# Nanobody design against a sigma factor-like helix-turn-helix protein

The target is a sigma factor-like helix-turn-helix DNA-binding protein from Pseudomonadota, possibly one domain of it. Its site is mostly helical, mixing hydrophobic side chains with charged and polar ones.

Target sequence: MGTQHEHEYRIEELERKVAGLQRQMSIQRAIQNKDRSEIQRRLRDLEIKAAVERGLPQKEVAKIYDLSAARVSQIYREARKKA

Starting nanobody: QVQLVESGGGSVQAGGSLRLSCAASGNTAHISVVGWFRQAPGKEREGVAALRVFIGLTYYADSVKGRFTVSLDNAKNTVYLQMNSLKPEDTALYYCAAGLRFGAGVELTPSGYDYWGQGTQVTVSA

Modelled complex:
């Protein structure tokens, strides 16, 4: 059986939860908008890792991604550590 | 050099399905992205679906999301476009395209692609 104070408590609890979700959504949108170039770089690096693991020579991978072979080698080593 | 040949176009009633195929031949090992484009009479060519070959990530125009599926069979060097729940607005000449270079953000844009097929016609009747 609910009381007036019980309903007020529930409303406050829901309001706190909504505010928390709204902050999380706002942070997520800001990250996506500000970090598009970082997401594109991560996509490039994932593709480089996959191409090298498929057996493409790193010099040929470098041509696809317009990088030096040395830079491809560095990216591959770094990507392997995170896997 | 890469050659792309589309097939599977035709006429179908609204609500129907078609599967387009794009056979790739030639020097295909360096294809990093494949895409499907369409051009309706009186309209600009537009991107429909794309797939990044090495990681399998897919992209779709908002107008086709949930209805069209792009896929790749590496063993056959063939790209597919499964088109379900077809609408008259999907009527167009459909082109397959392949890109040999990385271009983020241009997966559904013609400038991201180096090779193009001749196109296959899809006609959807009301």

Residues are numbered sequentially along each chain, not by an antibody scheme. All structures and shifts in binding here are computed, not measured.

In the starting nanobody, CDR1 His30 hydrogen-bonds to target Glu60 and touches Ile64. In CDR2, Arg52 forms a salt bridge with target Glu47 and rests on Leu43, Phe54 lies against target Ala51, Arg54, Leu56 and Ile64, and Ile55 meets target Leu46 and Glu47. CDR3 Phe102 contacts target Leu43, Arg44, Glu47 and Tyr65, with a backbone hydrogen bond to Ile64, while Ala104 touches target Gln40. This is the initial working design.

## R52Y/L100I/F102L

The R52Y/L100I/F102L variant is predicted to bind far less tightly than the working design. It has no reliable pose. Tyrosine cannot reproduce the salt bridge to target Glu47, and leucine offers less surface than Phe102, so either could be responsible. Binder Leu100 only grazed target Ile64.

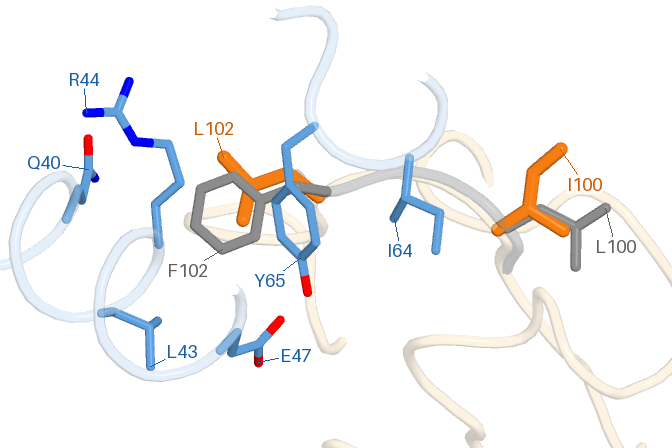
F102L and L100I overlaid on the earlier pose near target Leu43, Ile64 and Tyr65, with old side chains gray, new ones orange and target residues blue. Each close-up shows one of several predicted models, with close polar atoms joined by dashes; some don't hold up in repeat predictions, and the text doesn't count them.

## Y59W/F102P

With Y59W/F102P, the modelled complex weakens sharply. Pro102 keeps only target Tyr65, and lacks both the aromatic ring and a backbone NH. CDR2 Trp59 loses tyrosine's faint contact with target Leu43. Binder Phe54 gains target Tyr65, apparently too little to compensate.

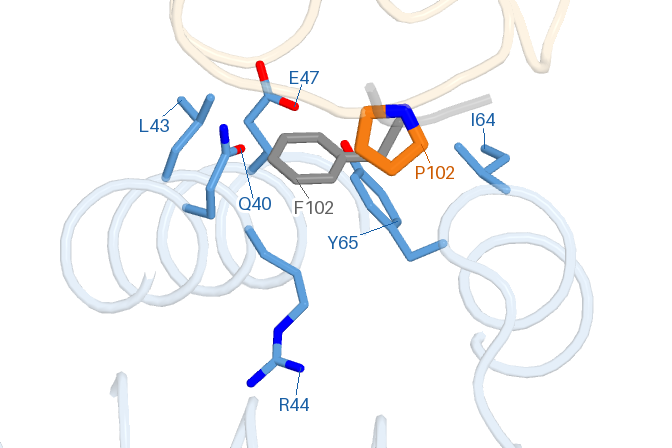
F102P beside target Leu43, Arg44, Glu47, Ile64 and Tyr65.

## A29S/A104P

Upon A29S/A104P, the complex is predicted to form more readily, and this variant becomes the working design. Neither position changes partners: CDR1 Ser29 still brushes target Leu56, and Pro104 sits against target Gln40. Proline may stiffen CDR3 in a useful shape, but the two changes cannot be separated.

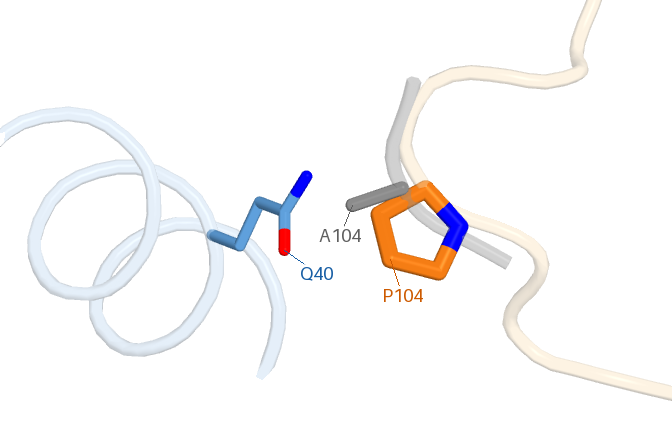
A104P beside target Gln40.

## H30S/V33L

Predicted binding strength for H30S/V33L falls far below that of the working design. The nanobody's placement becomes uncertain. Serine is probably too short to reproduce the histidine's hydrogen bond to target Glu60, while CDR1 Val33 had no stable target contact to lose.

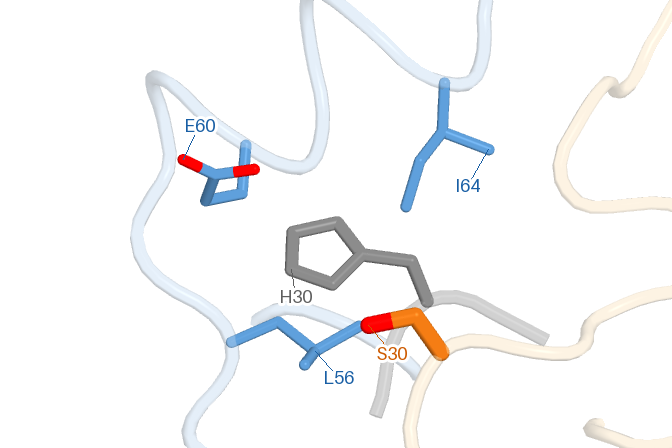
H30S near target Leu56, Glu60 and Ile64.

## S29M/F54E

The S29M/F54E complex is expected to be much looser than the working design's. No dependable pose emerges. Glutamate puts a charge where binder Phe54 covered target Ala51, Leu56 and Ile64, a likely mismatch despite nearby target Arg54. Met29 also adds bulk at the interface edge.

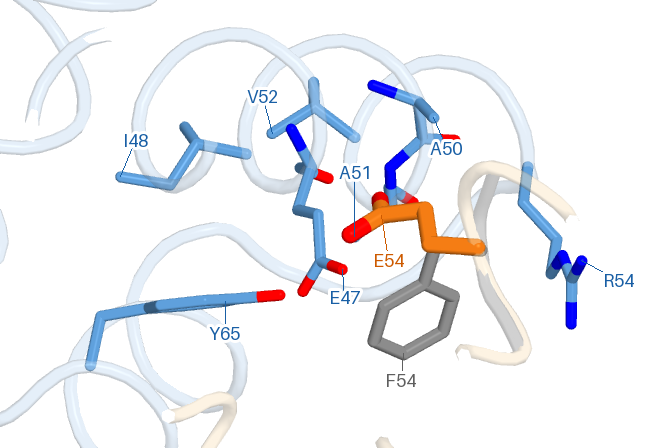
F54E overlaid on the earlier pose near target Glu47, Ala51, Arg54 and Tyr65.

## V53Y/L100F/F102Y

Owing to V53Y/L100F/F102Y, the computed complex weakens greatly. Tyr102 keeps target Arg44, Tyr65 and the Ile64 backbone bond, and adds a hydrogen bond to the target Gln40 backbone, but leaves Leu43 and Glu47. CDR2 Tyr53 loses valine's backbone hydrogen bond to target Arg54, and Phe100 only grazes target Ile64. Binder Leu57 replaces Arg52 against target Leu43. The new polar bond seems a poor trade for these losses.

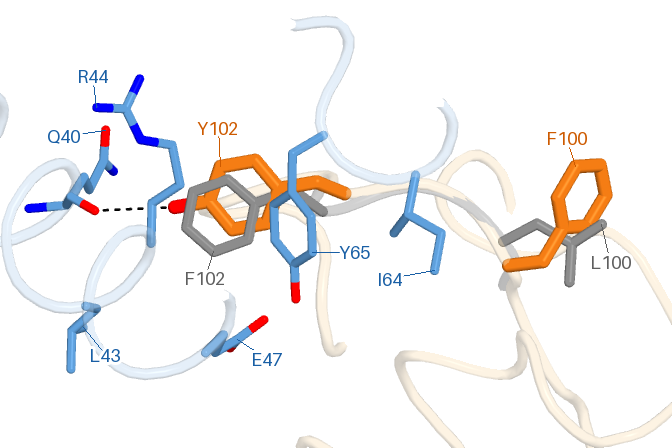
F102Y and L100F near target Gln40, Leu43, Arg44, Ile64 and Tyr65.

## I55T/Y59R/P104L

After I55T/Y59R/P104L, the complex is predicted to form far less readily. Thr55 touches target Leu46 and Glu47, whereas Ile55 in the working design touches only Glu47. Leu104 reaches past target Gln40 to Leu43, while binder Arg52 and position 59 lose hold of that leucine. The larger residue at 104 may crowd Arg52 or relax the loop.

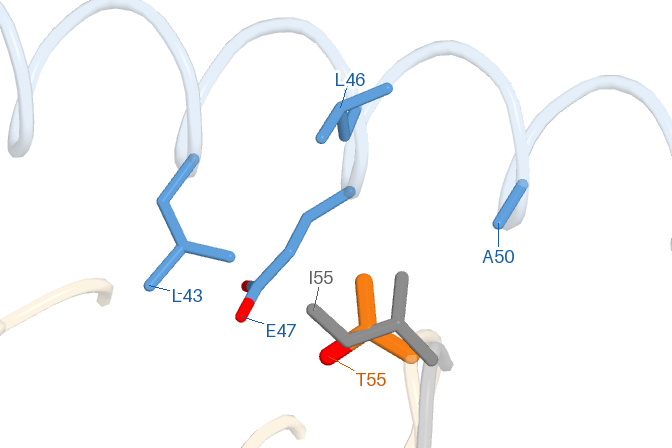
I55T beside target Leu43, Leu46, Glu47 and Ala50.

## I55L/L57K/P104M

Binding strength for I55L/L57K/P104M looks far lower in the model. Leu55 adds target Leu43 and Leu46, and Met104 adds Leu43 and a backbone hydrogen bond to target Gln40. Lys57 loses a slight contact with target Leu43, and binder Arg52 again leaves it. Extra contacts around this leucine do not necessarily mean a better fit.

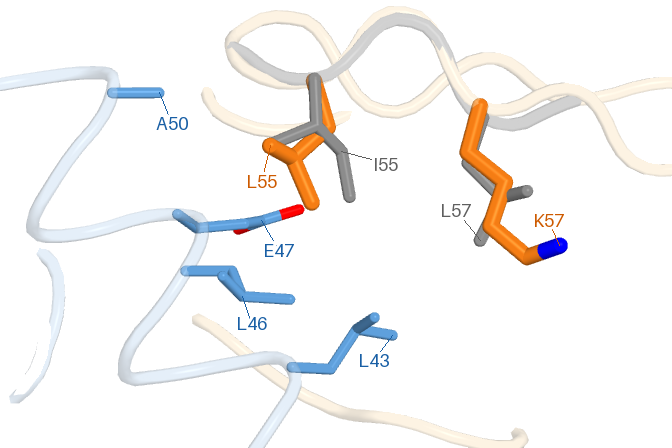
I55L and L57K near target Leu43, Leu46, Glu47 and Ala50.

## H30M/F54L/I55F

The H30M/F54L/I55F variant is predicted to hold the target much less tightly. It does not settle into a clear pose. Methionine gives up histidine's bond to target Glu60, and the aromatic ring moves from binder position 54 to 55. Hydrophobicity alone seems insufficient, so shape probably matters.

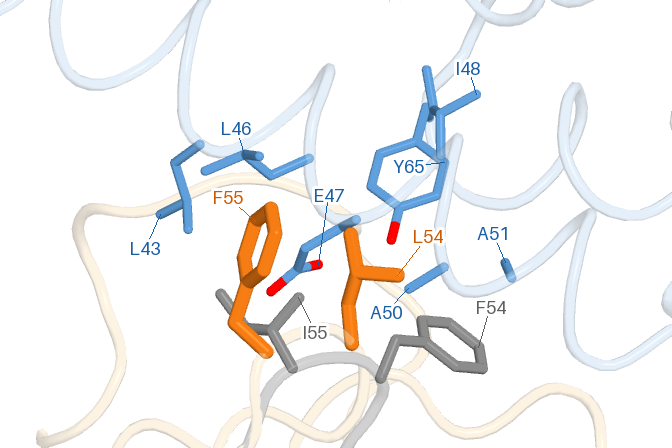
F54L and I55F overlaid on the earlier pose near target Leu43, Leu46, Glu47 and Ala51.

## S29L/H30Y/F102I

S29L/H30Y/F102I greatly weakens the modelled complex. CDR1 looks well seated, with Leu29 against target Leu56 and Tyr30 preserving histidine's contacts with target Glu60 and Ile64. Ile102, however, has no stable partner, binder Arg52 stops packing against target Glu47, and binder Phe54 leaves target Arg54. Losing the CDR3 ring is the likeliest cause.

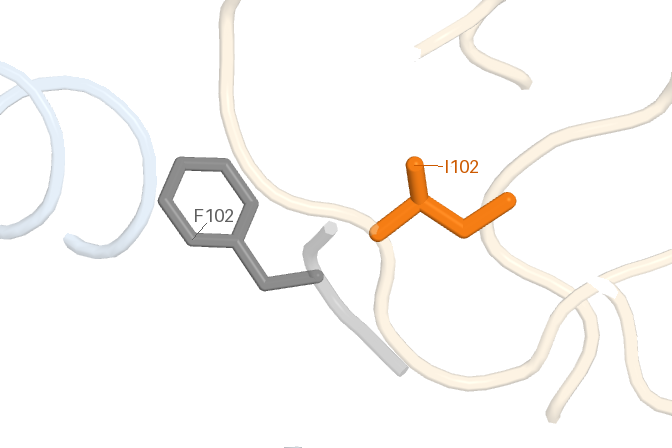
F102I with the old binder overlaid on the new pose, where no target residue is close enough to be drawn.

## H30F/V106I

Upon H30F/V106I, the complex is expected to form much less readily. Phe30 contacts target Leu56, Glu60 and Ile64, but its ring cannot hydrogen-bond to the glutamate and may shield that charge from water. CDR3 position 106 has no stable target contact before or after. Binder Phe54 gains target Tyr65 without rescuing the variant.

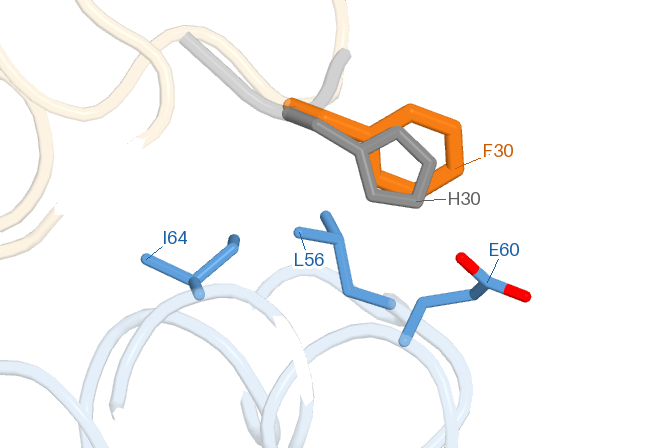
H30F beside target Leu56, Glu60 and Ile64.

## F102V/P104N

Computed binding strength for F102V/P104N is far below the working design's. Its pose is unresolved. Valine is probably too small to span target Leu43, Arg44 and Tyr65, and asparagine removes proline's backbone restraint beside target Gln40.

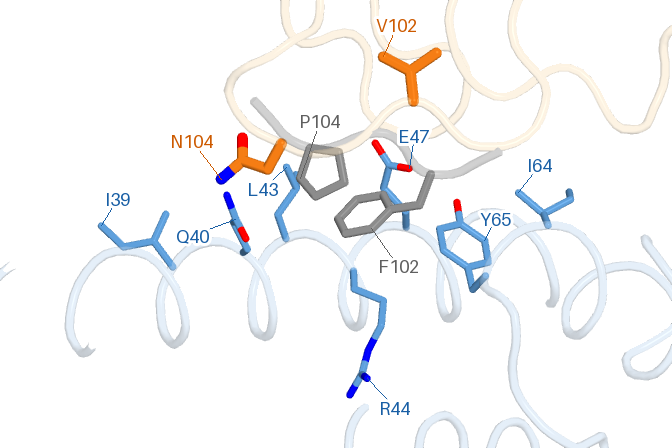
F102V and P104N overlaid on the earlier pose near target Gln40, Leu43, Arg44 and Tyr65.

## I55N/L57S/F102R

The I55N/L57S/F102R complex is predicted to be far less tight. No trustworthy arrangement is found. Three hydrophobic binder residues around target Leu43 and Glu47 become polar or charged, and Arg102 may also be repelled by target Arg44.

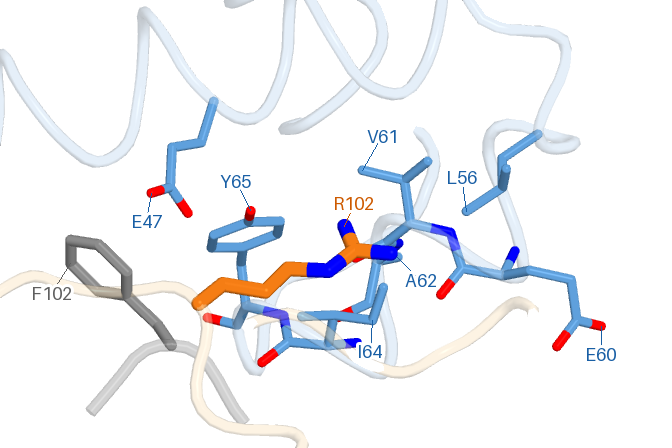
F102R overlaid on the earlier pose near target Glu47, Glu60, Ile64 and Tyr65.

## V53I/L100V

With V53I/L100V, the predicted complex weakens severely. These conservative changes leave no well-defined pose. Binder Val53 bonded to target Arg54 through its backbone, and Leu100 merely brushed target Ile64, so the contacts do not explain the result. Altered loop shape is one possibility.

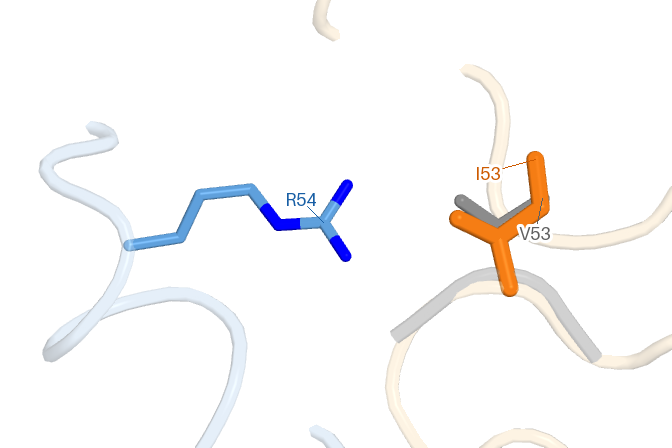
V53I overlaid on the earlier pose near target Arg54.

## R52K/P104H

Following R52K/P104H, the complex forms far less readily in the model. The binding mode is uncertain. Lysine keeps the charge but lacks arginine's flat, multi-donor group for pairing with target Glu47. His104 also replaces the compact proline beside target Gln40, so either change could be responsible.

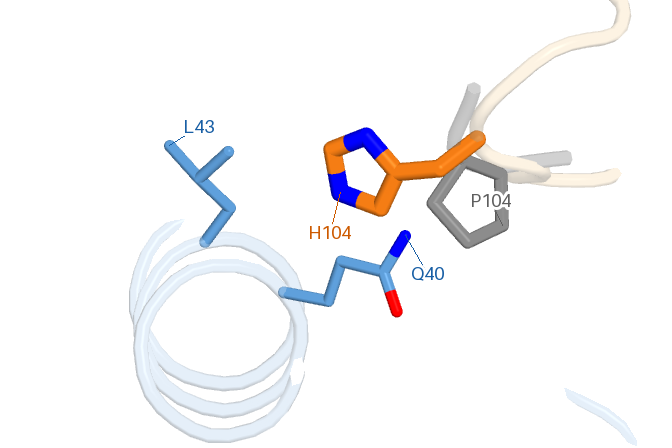
P104H near target Gln40 and Leu43.

## H30S/V33L/G99L

Predicted binding strength for H30S/V33L/G99L is higher than for the working design, and all three changes are carried forward. Ser30 keeps target Ile64 but gives up Glu60, and binder Phe54 gains target Tyr65. Neither Leu33 nor CDR3 Leu99 makes a stable target contact.

Because H30S/V33L alone fared badly on the same background, G99L makes the difference in this combination. Replacing a flexible glycine may brace the loops, perhaps through packing with Leu33. G99L is untested by itself.

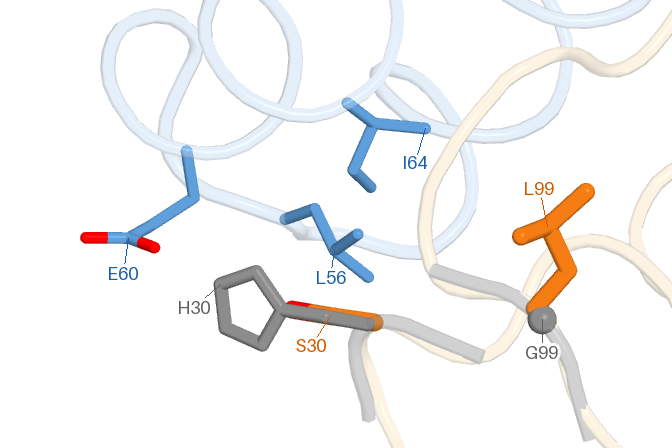
H30S and G99L with target Leu56, Glu60 and Ile64.

## The resulting design

The best design carries A29S/H30S/V33L/G99L/A104P. It is predicted to bind far better than the start, with a confidently modelled interface.

Final nanobody: QVQLVESGGGSVQAGGSLRLSCAASGNTSSISLVGWFRQAPGKEREGVAALRVFIGLTYYADSVKGRFTVSLDNAKNTVYLQMNSLKPEDTALYYCAALLRFGPGVELTPSGYDYWGQGTQVTVSA

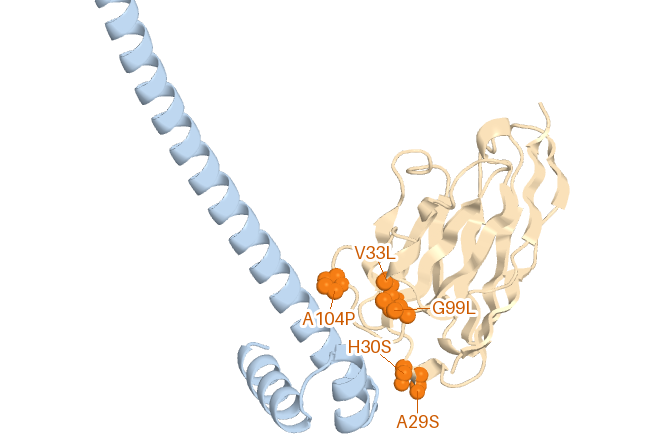
The whole final complex, with the target pale blue, the binder pale orange and side chains that differ from the start as orange spheres.

## What the target wants

The predictions favor two phenylalanines and an arginine at the centre. Binder Phe54 covers target Ala51, Arg54, Leu56, Ile64 and Tyr65. Binder Phe102 spans target Gln40, Leu43, Arg44, Glu47 and Tyr65, with its backbone bonded to Ile64. Binder Arg52 pairs with target Glu47 and rests on Leu43. Every variant replacing one of these fares much worse, although each includes other changes.

Around them, the models favor Ile55 against target Glu47, a compact Pro104 against target Gln40, and Val53 and Leu100 left as they are. The hydrogen bond to target Glu60 is dispensable when Ser30 comes with Leu33 and Leu99.

The predictions argue against charged or non-aromatic replacements for either phenylalanine, and against extra bulk that displaces binder Arg52 from target Leu43. Both improvements leave the central residues intact and include a change that could stiffen CDR3, suggesting that loop support is more promising than added contacts.